# Fitting a Minibinder to a BLUF Domain Protein

A valine in one of the target's loops sits where two helices of the starting binder meet the surface, and both rest against it. Around it lie nonpolar and aromatic side chains, bordered by charged ones. The target is a BLUF domain-containing protein from Methylophilus, and the minibinder has 82 residues.

Target sequence: MKFVLYTSVLNQEHYDVMAVPAIVRTARTENSIHGITGVLLFDGLNFTQYFEGQEEAVDVLWHNIQRDKRHKNIIVVLTGHQEGRLYDDWGMGYIDISDNEIDIESCISAADFSVDIFKQTISRLDVE

Starting binder: SLNVDPIDLSAAGDPVKIQKYVFRMQARVIMKMQRKGVDMKPVVDRMKGLFAELDKAKTLAEQKAVYKEMVDVLEENDARLQ

This is the structural model for those sequences.
Amino acid sequence: MKFVLYTSVLNQEHYDVMAVPAIVRTARTENSIHGITGVLLFDGLNFTQYFEGQEEAVDVLWHNIQRDKRHKNIIVVLTGHQEGRLYDDWGMGYIDISDNEIDIESCISAADFSVDIFKQTISRLDVE
Amino acid sequence: SLNVDPIDLSAAGDPVKIQKYVFRMQARVIMKMQRKGVDMKPVVDRMKGLFAELDKAKTLAEQKAVYKEMVDVLEENDARLQ
């Protein structure tokens, strides 16, 4: 399996009230078709997304994410290959988070950060 | 999951925290409406109008007033959507 974990910022210059709902709906539809699983976090300004699947499918999705005008300032936190999946139940889980629930920025900046630590950190949040 | 109180929209409130709350809550309310099959058009249209007012606001007081209205609209709709 290939995975990508990245952060980005909502693009407010061409902001559409439907932007975040549309991102989630499209991700769920296309990820299910292409065997991609993962989770998208949104705190009102910042996106954090983890996704995983077969390398070709992940590479296509990653290319499309980089071209998406609905966000900007895309920063890869981690990418690589691993055995199996972290998320096997949903095409794309969605979590809205407050600054008081988890400090994602501190989590992903830690020297010992890994995708397993990421999953453990968010495991108690309410996923849609 | 809400981290901003309407009282926090006073003159001492943090505009960035209010903005983040509005965008989170907007996504939450719209996705709830989609899931429940509720007509989103009135809320989407109202929020589009409020963002246009926000773009025209020239003072902090004007911006805060628009944010307060956005919060009021979103919280009323969230409460109705149980």
């Amino acid at each position: 399996m290939k995975f990508v974990l990245y952060t980005s910022v909502l693009n407010q210059e061409h902001y559409d009230v439907m932007a975040v709902p549309a991102i989630v709906r499209t991700a769920r539809t296309e990820n299910s078709i292409h065997g991609i699983t993962g989770v998208l976090l949104f705190d009102g300004l910042n996106f954090t997304q983890y996704f995983e699947g077969q390398e070709e499918a992940v590479d296509v999705l990653w290319h499309n994410i980089q071209r998406d005008k609905r966000h900007k300032n895309i920063i890869v936190v981690l990418t690589g290959h691993q055995e199996g999946r972290l998320y096997d139940d949903w095409g794309m889980g969605y979590i809205d988070i407050s600054d008081n629930e988890i400090d994602i920025e501190s989590c992903i900046s830690a020297a010992d950060f890994s995708v397993d630590i990421f999953k453990q950190t968010i495991s108690r949040l309410d996923v849609e | 999951s809400l981290n901003v109180d309407p009282i926090d929209l006073s003159a001492a409130g943090d505009p960035v925290k209010i903005q983040k709350y509005v965008f989170r809550m907007q996504a939450r309310v719209i996705m709830k409406m989609q899931r429940k099959g509720v007509d989103m058009k009135p809320v989407v249209d109202r929020m589009k109008g409020l963002f246009a007012e926000l773009d025209k606001a020239k003072t902090l007081a004007e911006q805060k007033a628009v944010y307060k209205e956005m919060v009021d609209v979103l919280e009323e709709n969230d409460a109705r959507l149980q």

Every structure and binding effect described here is computed rather than measured. Each design places substitutions in the incumbent, the best binder so far, and is compared with it.

## Design 1: M40Y

Predicted binding strength for the M40Y variant is higher than for the starting binder. On the binder's second helix, Tyr40 lies against target Met18, as Met40 did, while binder Ile30 loses touch with target Val17. Aromatic rings often pack well on methionine, but the contacts alone do not explain the gain. This design becomes the incumbent.

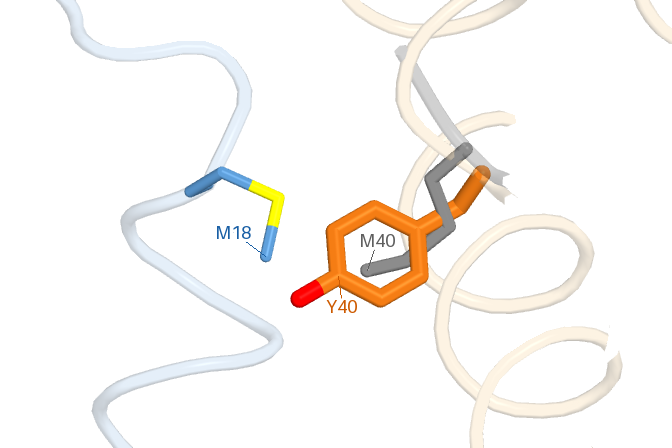
M40Y beside target Met18, with the old side chain gray, the new one orange and target residues blue. Dashes in these pictures mark polar contacts in a single prediction; only those that persist from model to model count as bonds in the text.

## Design 2: F23Y+Q34E+G49E

F23Y+Q34E+G49E is classed as neutral for predicted affinity. On the first helix, binder Phe23 nestles among target Leu10, Gln12, Tyr15, Phe42, Gly44 and Leu45. Tyrosine adds a hydrogen bond to Gln12 but loses Leu45. Binder Gln34 only grazed the target, whereas Glu34 forms a salt bridge with target Arg25. Binder Glu49 makes no lasting contact, and binder Asn3 gains hydrogen bonds to target Asp96. The incumbent stays.

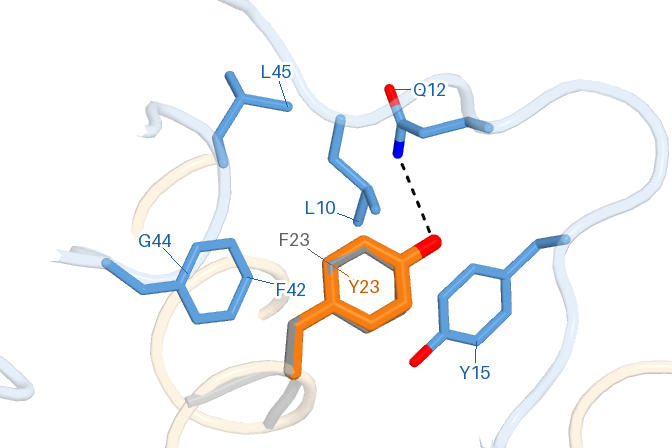
F23Y among target Leu10, Gln12, Tyr15, Phe42, Gly44 and Leu45.

## Design 3: F23Y+Q34E

With F23Y+Q34E, modelled binding stays put. Binder Tyr23 again bonds to target Gln12, and binder Glu34 pairs with target Arg25. Omitting G49E removes the binder's Asn3 contacts without changing the outcome. The new polar interactions may only repay the cost of taking these groups out of water. Neither substitution is retained here.

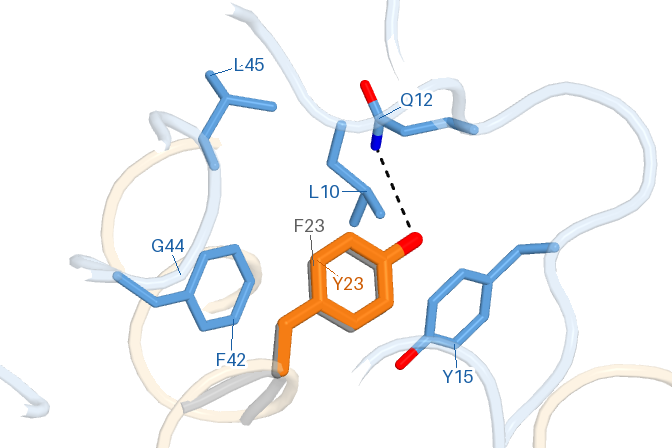
F23Y with target Gln12, Tyr15, Phe42 and their neighbors.

## Design 4: P6L+F23Y

Put simply, P6L+F23Y is expected to make the binder hold the target more tightly. This time binder Tyr23 bonds to target Gln12 while keeping all the phenylalanine's packing, including target Leu45, although binder Gln19 loses its own bond to Gln12. Position 6 lies in a binder loop and has no steady target contact as proline or leucine, so any effect there is probably indirect. Neither substitution is tested alone, and both are carried forward.

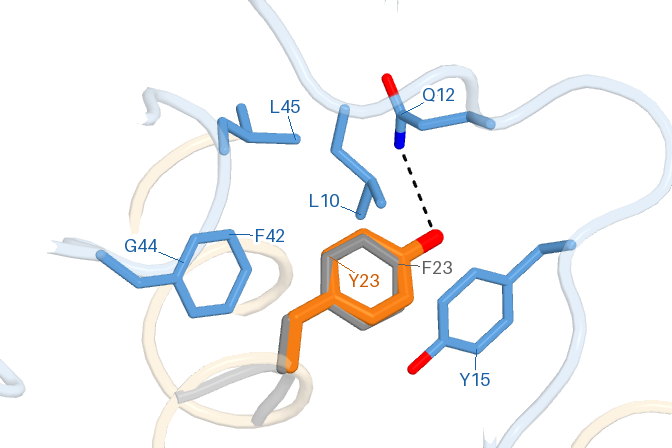
F23Y in the site formed by target Leu10, Gln12, Tyr15, Phe42, Gly44 and Leu45.

## Design 5: Q34E+M47Q+K48R

The model indicates that Q34E+M47Q+K48R strengthens the interface. Binder Glu34 bridges to target Arg25. On the second helix, Gln47 keeps the methionine's contact with target Val17, while Arg48 exchanges the lysine's packing on Val17 for a salt bridge to target Asp16. Binder Ala27 and Ile30 also gain contact with target Phe42 and Val17, respectively. Charge matching plausibly helps, though the credit cannot be divided. All three substitutions enter the incumbent.

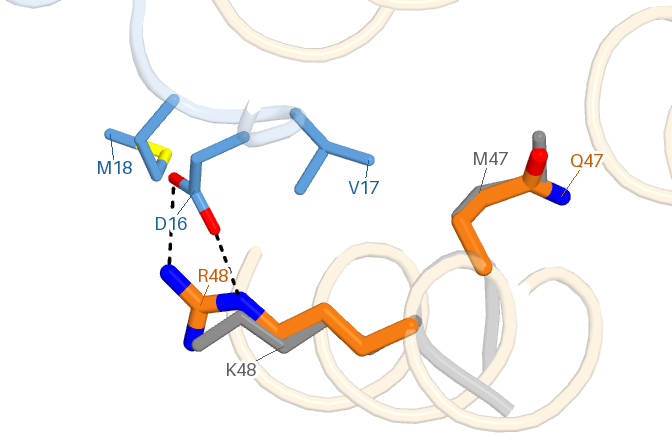
K48R and M47Q beside target Asp16, Val17 and Met18.

## Design 6: K20E+Y23F+E34Y

Computed binding strength for K20E+Y23F+E34Y falls below the incumbent's. Binder Lys20 formed a salt bridge with target Asp43; glutamate loses it and brings a like charge near that acid. Binder Phe23 cannot hydrogen-bond to target Gln12, and binder Tyr34 packs on target Arg25 without the charge pairing. Any of these losses could contribute, and the design is set aside.

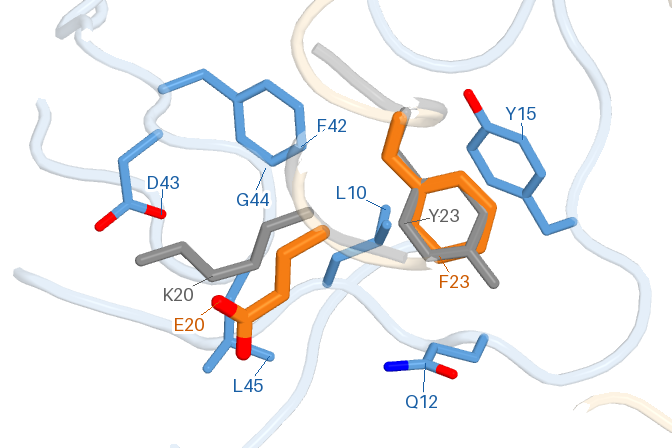
Y23F and K20E near target Gln12, Phe42, Asp43, Gly44 and Leu45.

## Design 7: V73I+R80L

The prediction classes V73I+R80L as affinity-neutral. Both positions belong to the binder's third helix and have no steady target contact before or after. Extra nonpolar surface here apparently offers the interface nothing, and the incumbent is unchanged.

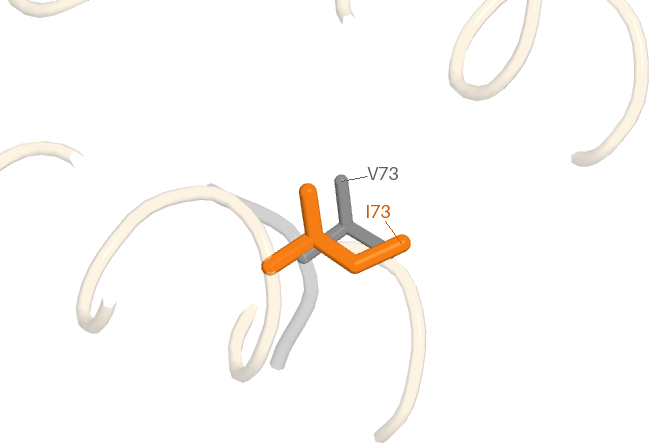
V73I, with no target residue close enough to be drawn.

## Design 8: R24K+Y40R+R48S

For R24K+Y40R+R48S, predicted binding holds about steady. Binder Lys24 gives up the arginine's salt bridge to target Asp96 but hydrogen-bonds to the backbone of target Ile97. Binder Arg40 still lies on target Met18, while the short Ser48 loses the bridge to target Asp16. Neither bridge appears indispensable, although gains and losses could cancel. The incumbent stands.

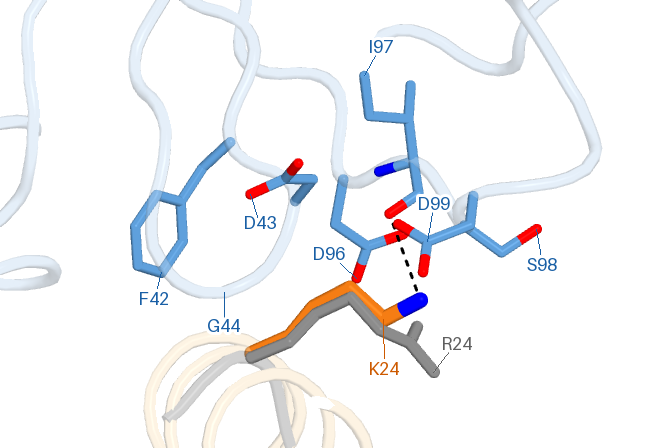
R24K near target Asp43, Asp96, Ile97 and Ser98.

## Design 9: I30Q+M31Q+F51I

In plain terms, I30Q+M31Q+F51I is predicted to make the binder stick far less tightly. In the incumbent, Ile30 covers target Val17, Met18 and Pro21; Met31 covers target Pro21, Val24 and Tyr94; and Phe51 rests on target Tyr15 and Val17. The variant cannot be placed reliably on the target, so its contacts are unknown. Two polar amides and the loss of a ring probably spoil the match to this nonpolar patch. The design is dropped.

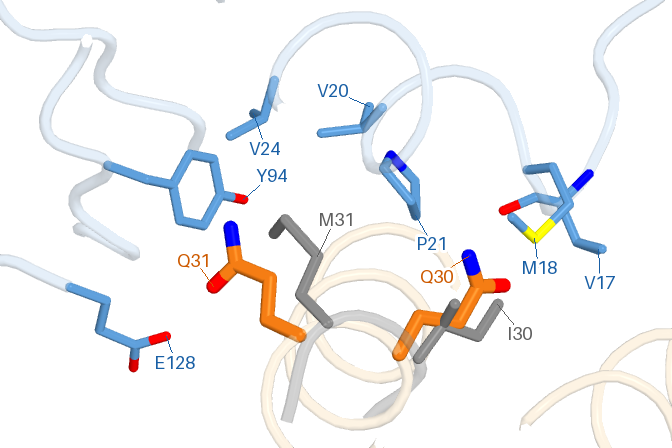
I30Q and M31Q laid onto the incumbent's pose, near target Val17, Met18, Pro21, Val24 and Tyr94.

## Design 10: I30Y+Y40H

According to the model, I30Y+Y40H weakens the interface. Binder Tyr30 touches the same target residues as isoleucine, Val17, Met18 and Pro21, and binder His40 stays on Met18. A bulky ring at position 30 may fit less well, but the contacts reveal no clear cause. Neither substitution is kept.

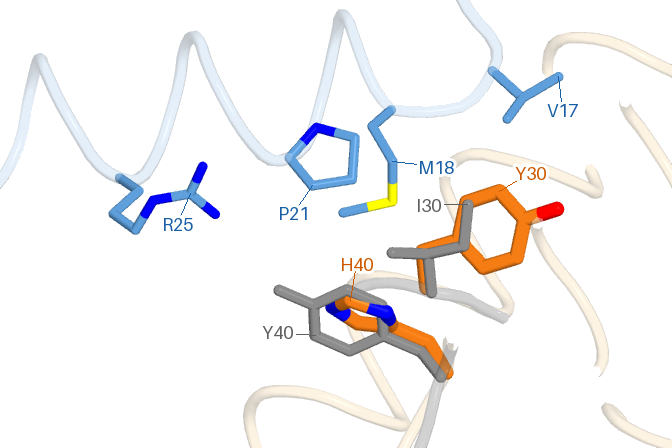
I30Y and Y40H beside target Val17, Met18, Pro21 and Arg25.

## Design 11: Y23D+R24V+R28H

Predicted binding strength for Y23D+R24V+R28H is far lower than the incumbent's. Binder Asp23 hydrogen-bonds to target Tyr15 but loses the ring's contacts with target Leu10, Gln12 and Leu45. Binder Arg24 and Arg28 both bridged to target Asp96; valine and histidine lose those bridges and touch target Tyr94. The likely cost is a small acid in a largely nonpolar site, compounded by less positive charge facing the acidic edge. The incumbent remains.

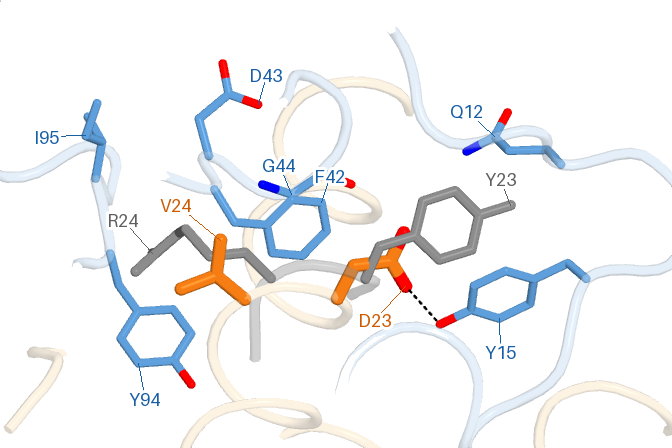
Y23D and R24V near target Tyr15, Phe42, Asp43, Gly44 and Tyr94.

## Design 12: Q19D+Y40V

Q19D+Y40V falls in the neutral class for computed affinity. Binder Asp19 hydrogen-bonds to target Gln12, as the incumbent's glutamine does. Binder Val40 no longer reaches target Met18, which suggests that, despite Design 1, a ring at position 40 is not essential in this background. The pair is not adopted.

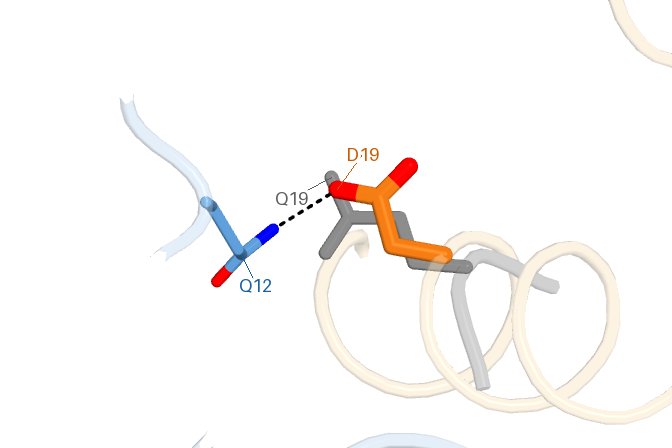
Q19D beside target Gln12.

## Design 13: Y23D+R24F

With Y23D+R24F, modelled binding goes down sharply. Binder Asp23 bonds to target Gln12 but loses the packing on target Tyr15, Phe42 and Leu45. Binder Phe24 keeps the arginine's neighbors, target Asp43, Asp96 and Ser98, yet cannot form a salt bridge. Preserving the Gln12 bond is evidently not enough when ring and charge are removed together. The design is discarded.

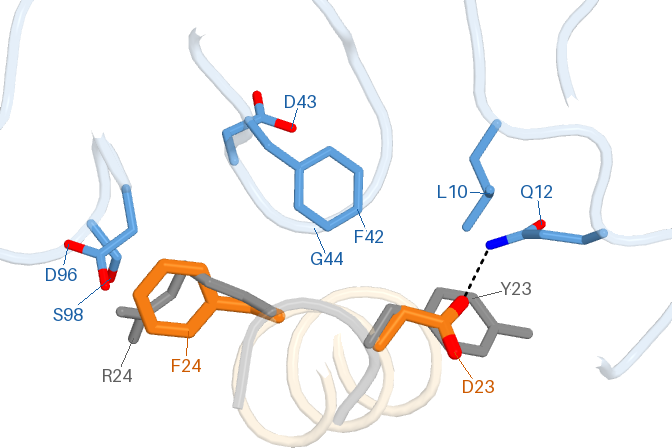
Y23D and R24F near target Leu10, Gln12, Asp43, Asp96 and Ser98.

## Design 14: I30L+R48L

Simply put, I30L+R48L is expected to loosen the binder's hold. Binder Leu30 keeps target Val17 and Met18 but misses Pro21, and binder Leu48 loses the bridge to target Asp16. Because Design 8 tolerates losing that bridge, suspicion falls on side-chain shape at position 30, though neither substitution is isolated. The incumbent is retained.

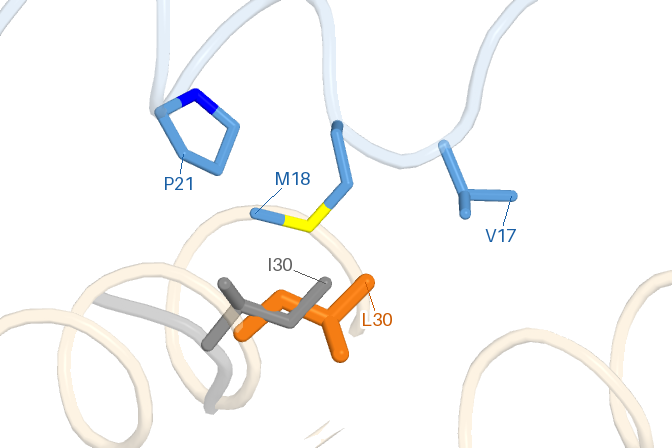
I30L beside target Val17, Met18 and Pro21.

## Design 15: Y23H+M31Q+E34Q

The model finds that Y23H+M31Q+E34Q greatly weakens the interface. Binder His23 loses target Leu45 and exchanges the bond to target Gln12 for one to the backbone of target Gly44. Binder Gln31 keeps the methionine's neighbors, target Pro21, Val24 and Tyr94, while binder Gln34 loses the bridge to target Arg25. Much of the packing survives, so the penalty may come from burying more polar groups against nonpolar surfaces. None is carried forward.

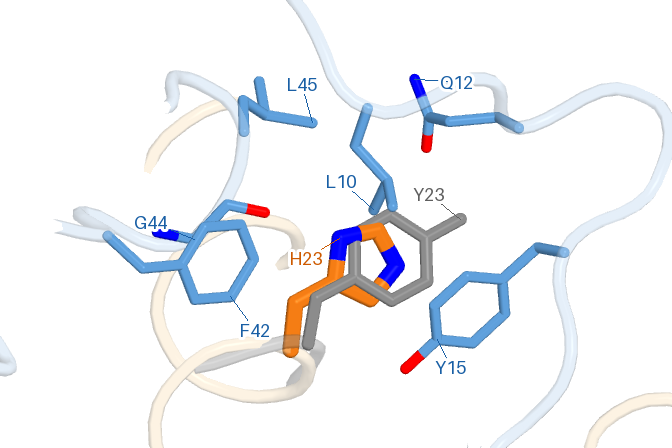
Y23H among target Leu10, Gln12, Tyr15, Phe42, Gly44 and Leu45.

## Design 16: A12P+P15V

Predicted binding strength for A12P+P15V exceeds the incumbent's. Both positions lie early in the binder's first helix, and neither has steady target contact before or after, so contacts do not explain the result. Proline lacks a backbone amide hydrogen, and moving it toward the start of the helix may suit the fold. Both substitutions are kept.

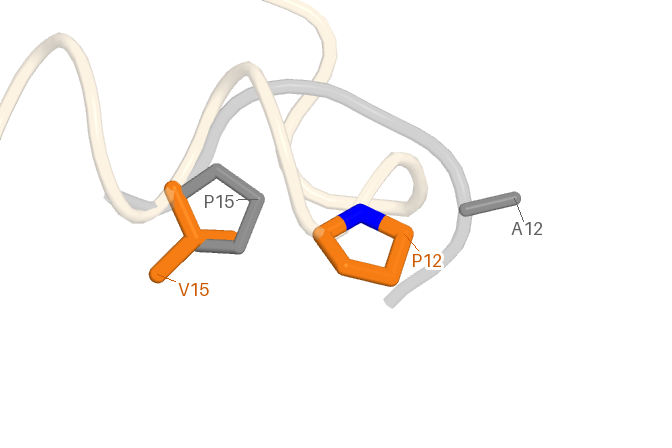
A12P and P15V, with the old binder laid onto the new pose and no target residue close enough to be drawn.

## The resulting binder

Design 16 is the best overall, with a confidently modelled interface and far stronger predicted binding than the starting binder. It carries P6L+A12P+P15V+F23Y+Q34E+M40Y+M47Q+K48R.

Final binder: SLNVDLIDLSAPGDVVKIQKYVYRMQARVIMKMERKGVDYKPVVDRQRGLFAELDKAKTLAEQKAVYKEMVDVLEENDARLQ

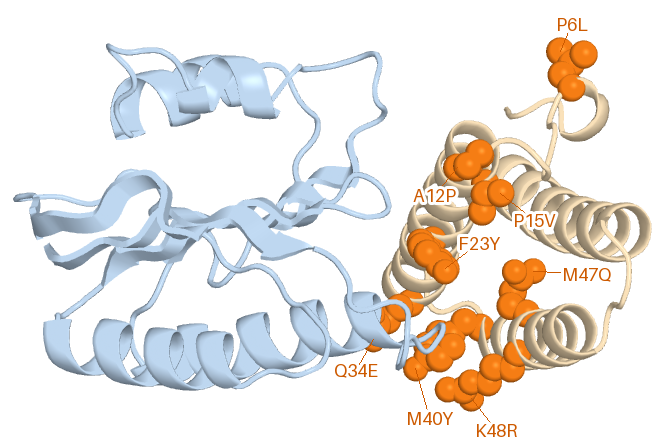
The final complex, with the target pale blue, the binder pale orange and side chains that differ from the start shown as orange spheres.

## What this target wants

The predictions favor a nonpolar center, although most evidence comes from combined substitutions. Binder position 23 suits a large aromatic ring against target Leu10, Tyr15 and Phe42, with tyrosine also reaching Gln12. Binder Ile30, Met31 and Phe51 cover the surface formed by target Tyr15, Val17, Met18, Pro21, Val24 and Tyr94.

Around that center, the predictions favor complementary charges: basic side chains at binder positions 20, 24 and 28 toward target Asp43, Asp96 and Asp99, and glutamate at 34 toward target Arg25. Binder positions 19, 40 and 48 appear more forgiving.

The designs predicted to bind less well suggest avoiding aspartate or histidine at binder position 23, glutamine at 30 or 31, tyrosine or leucine in place of Ile30, and an acid at 20, where the target is already negatively charged.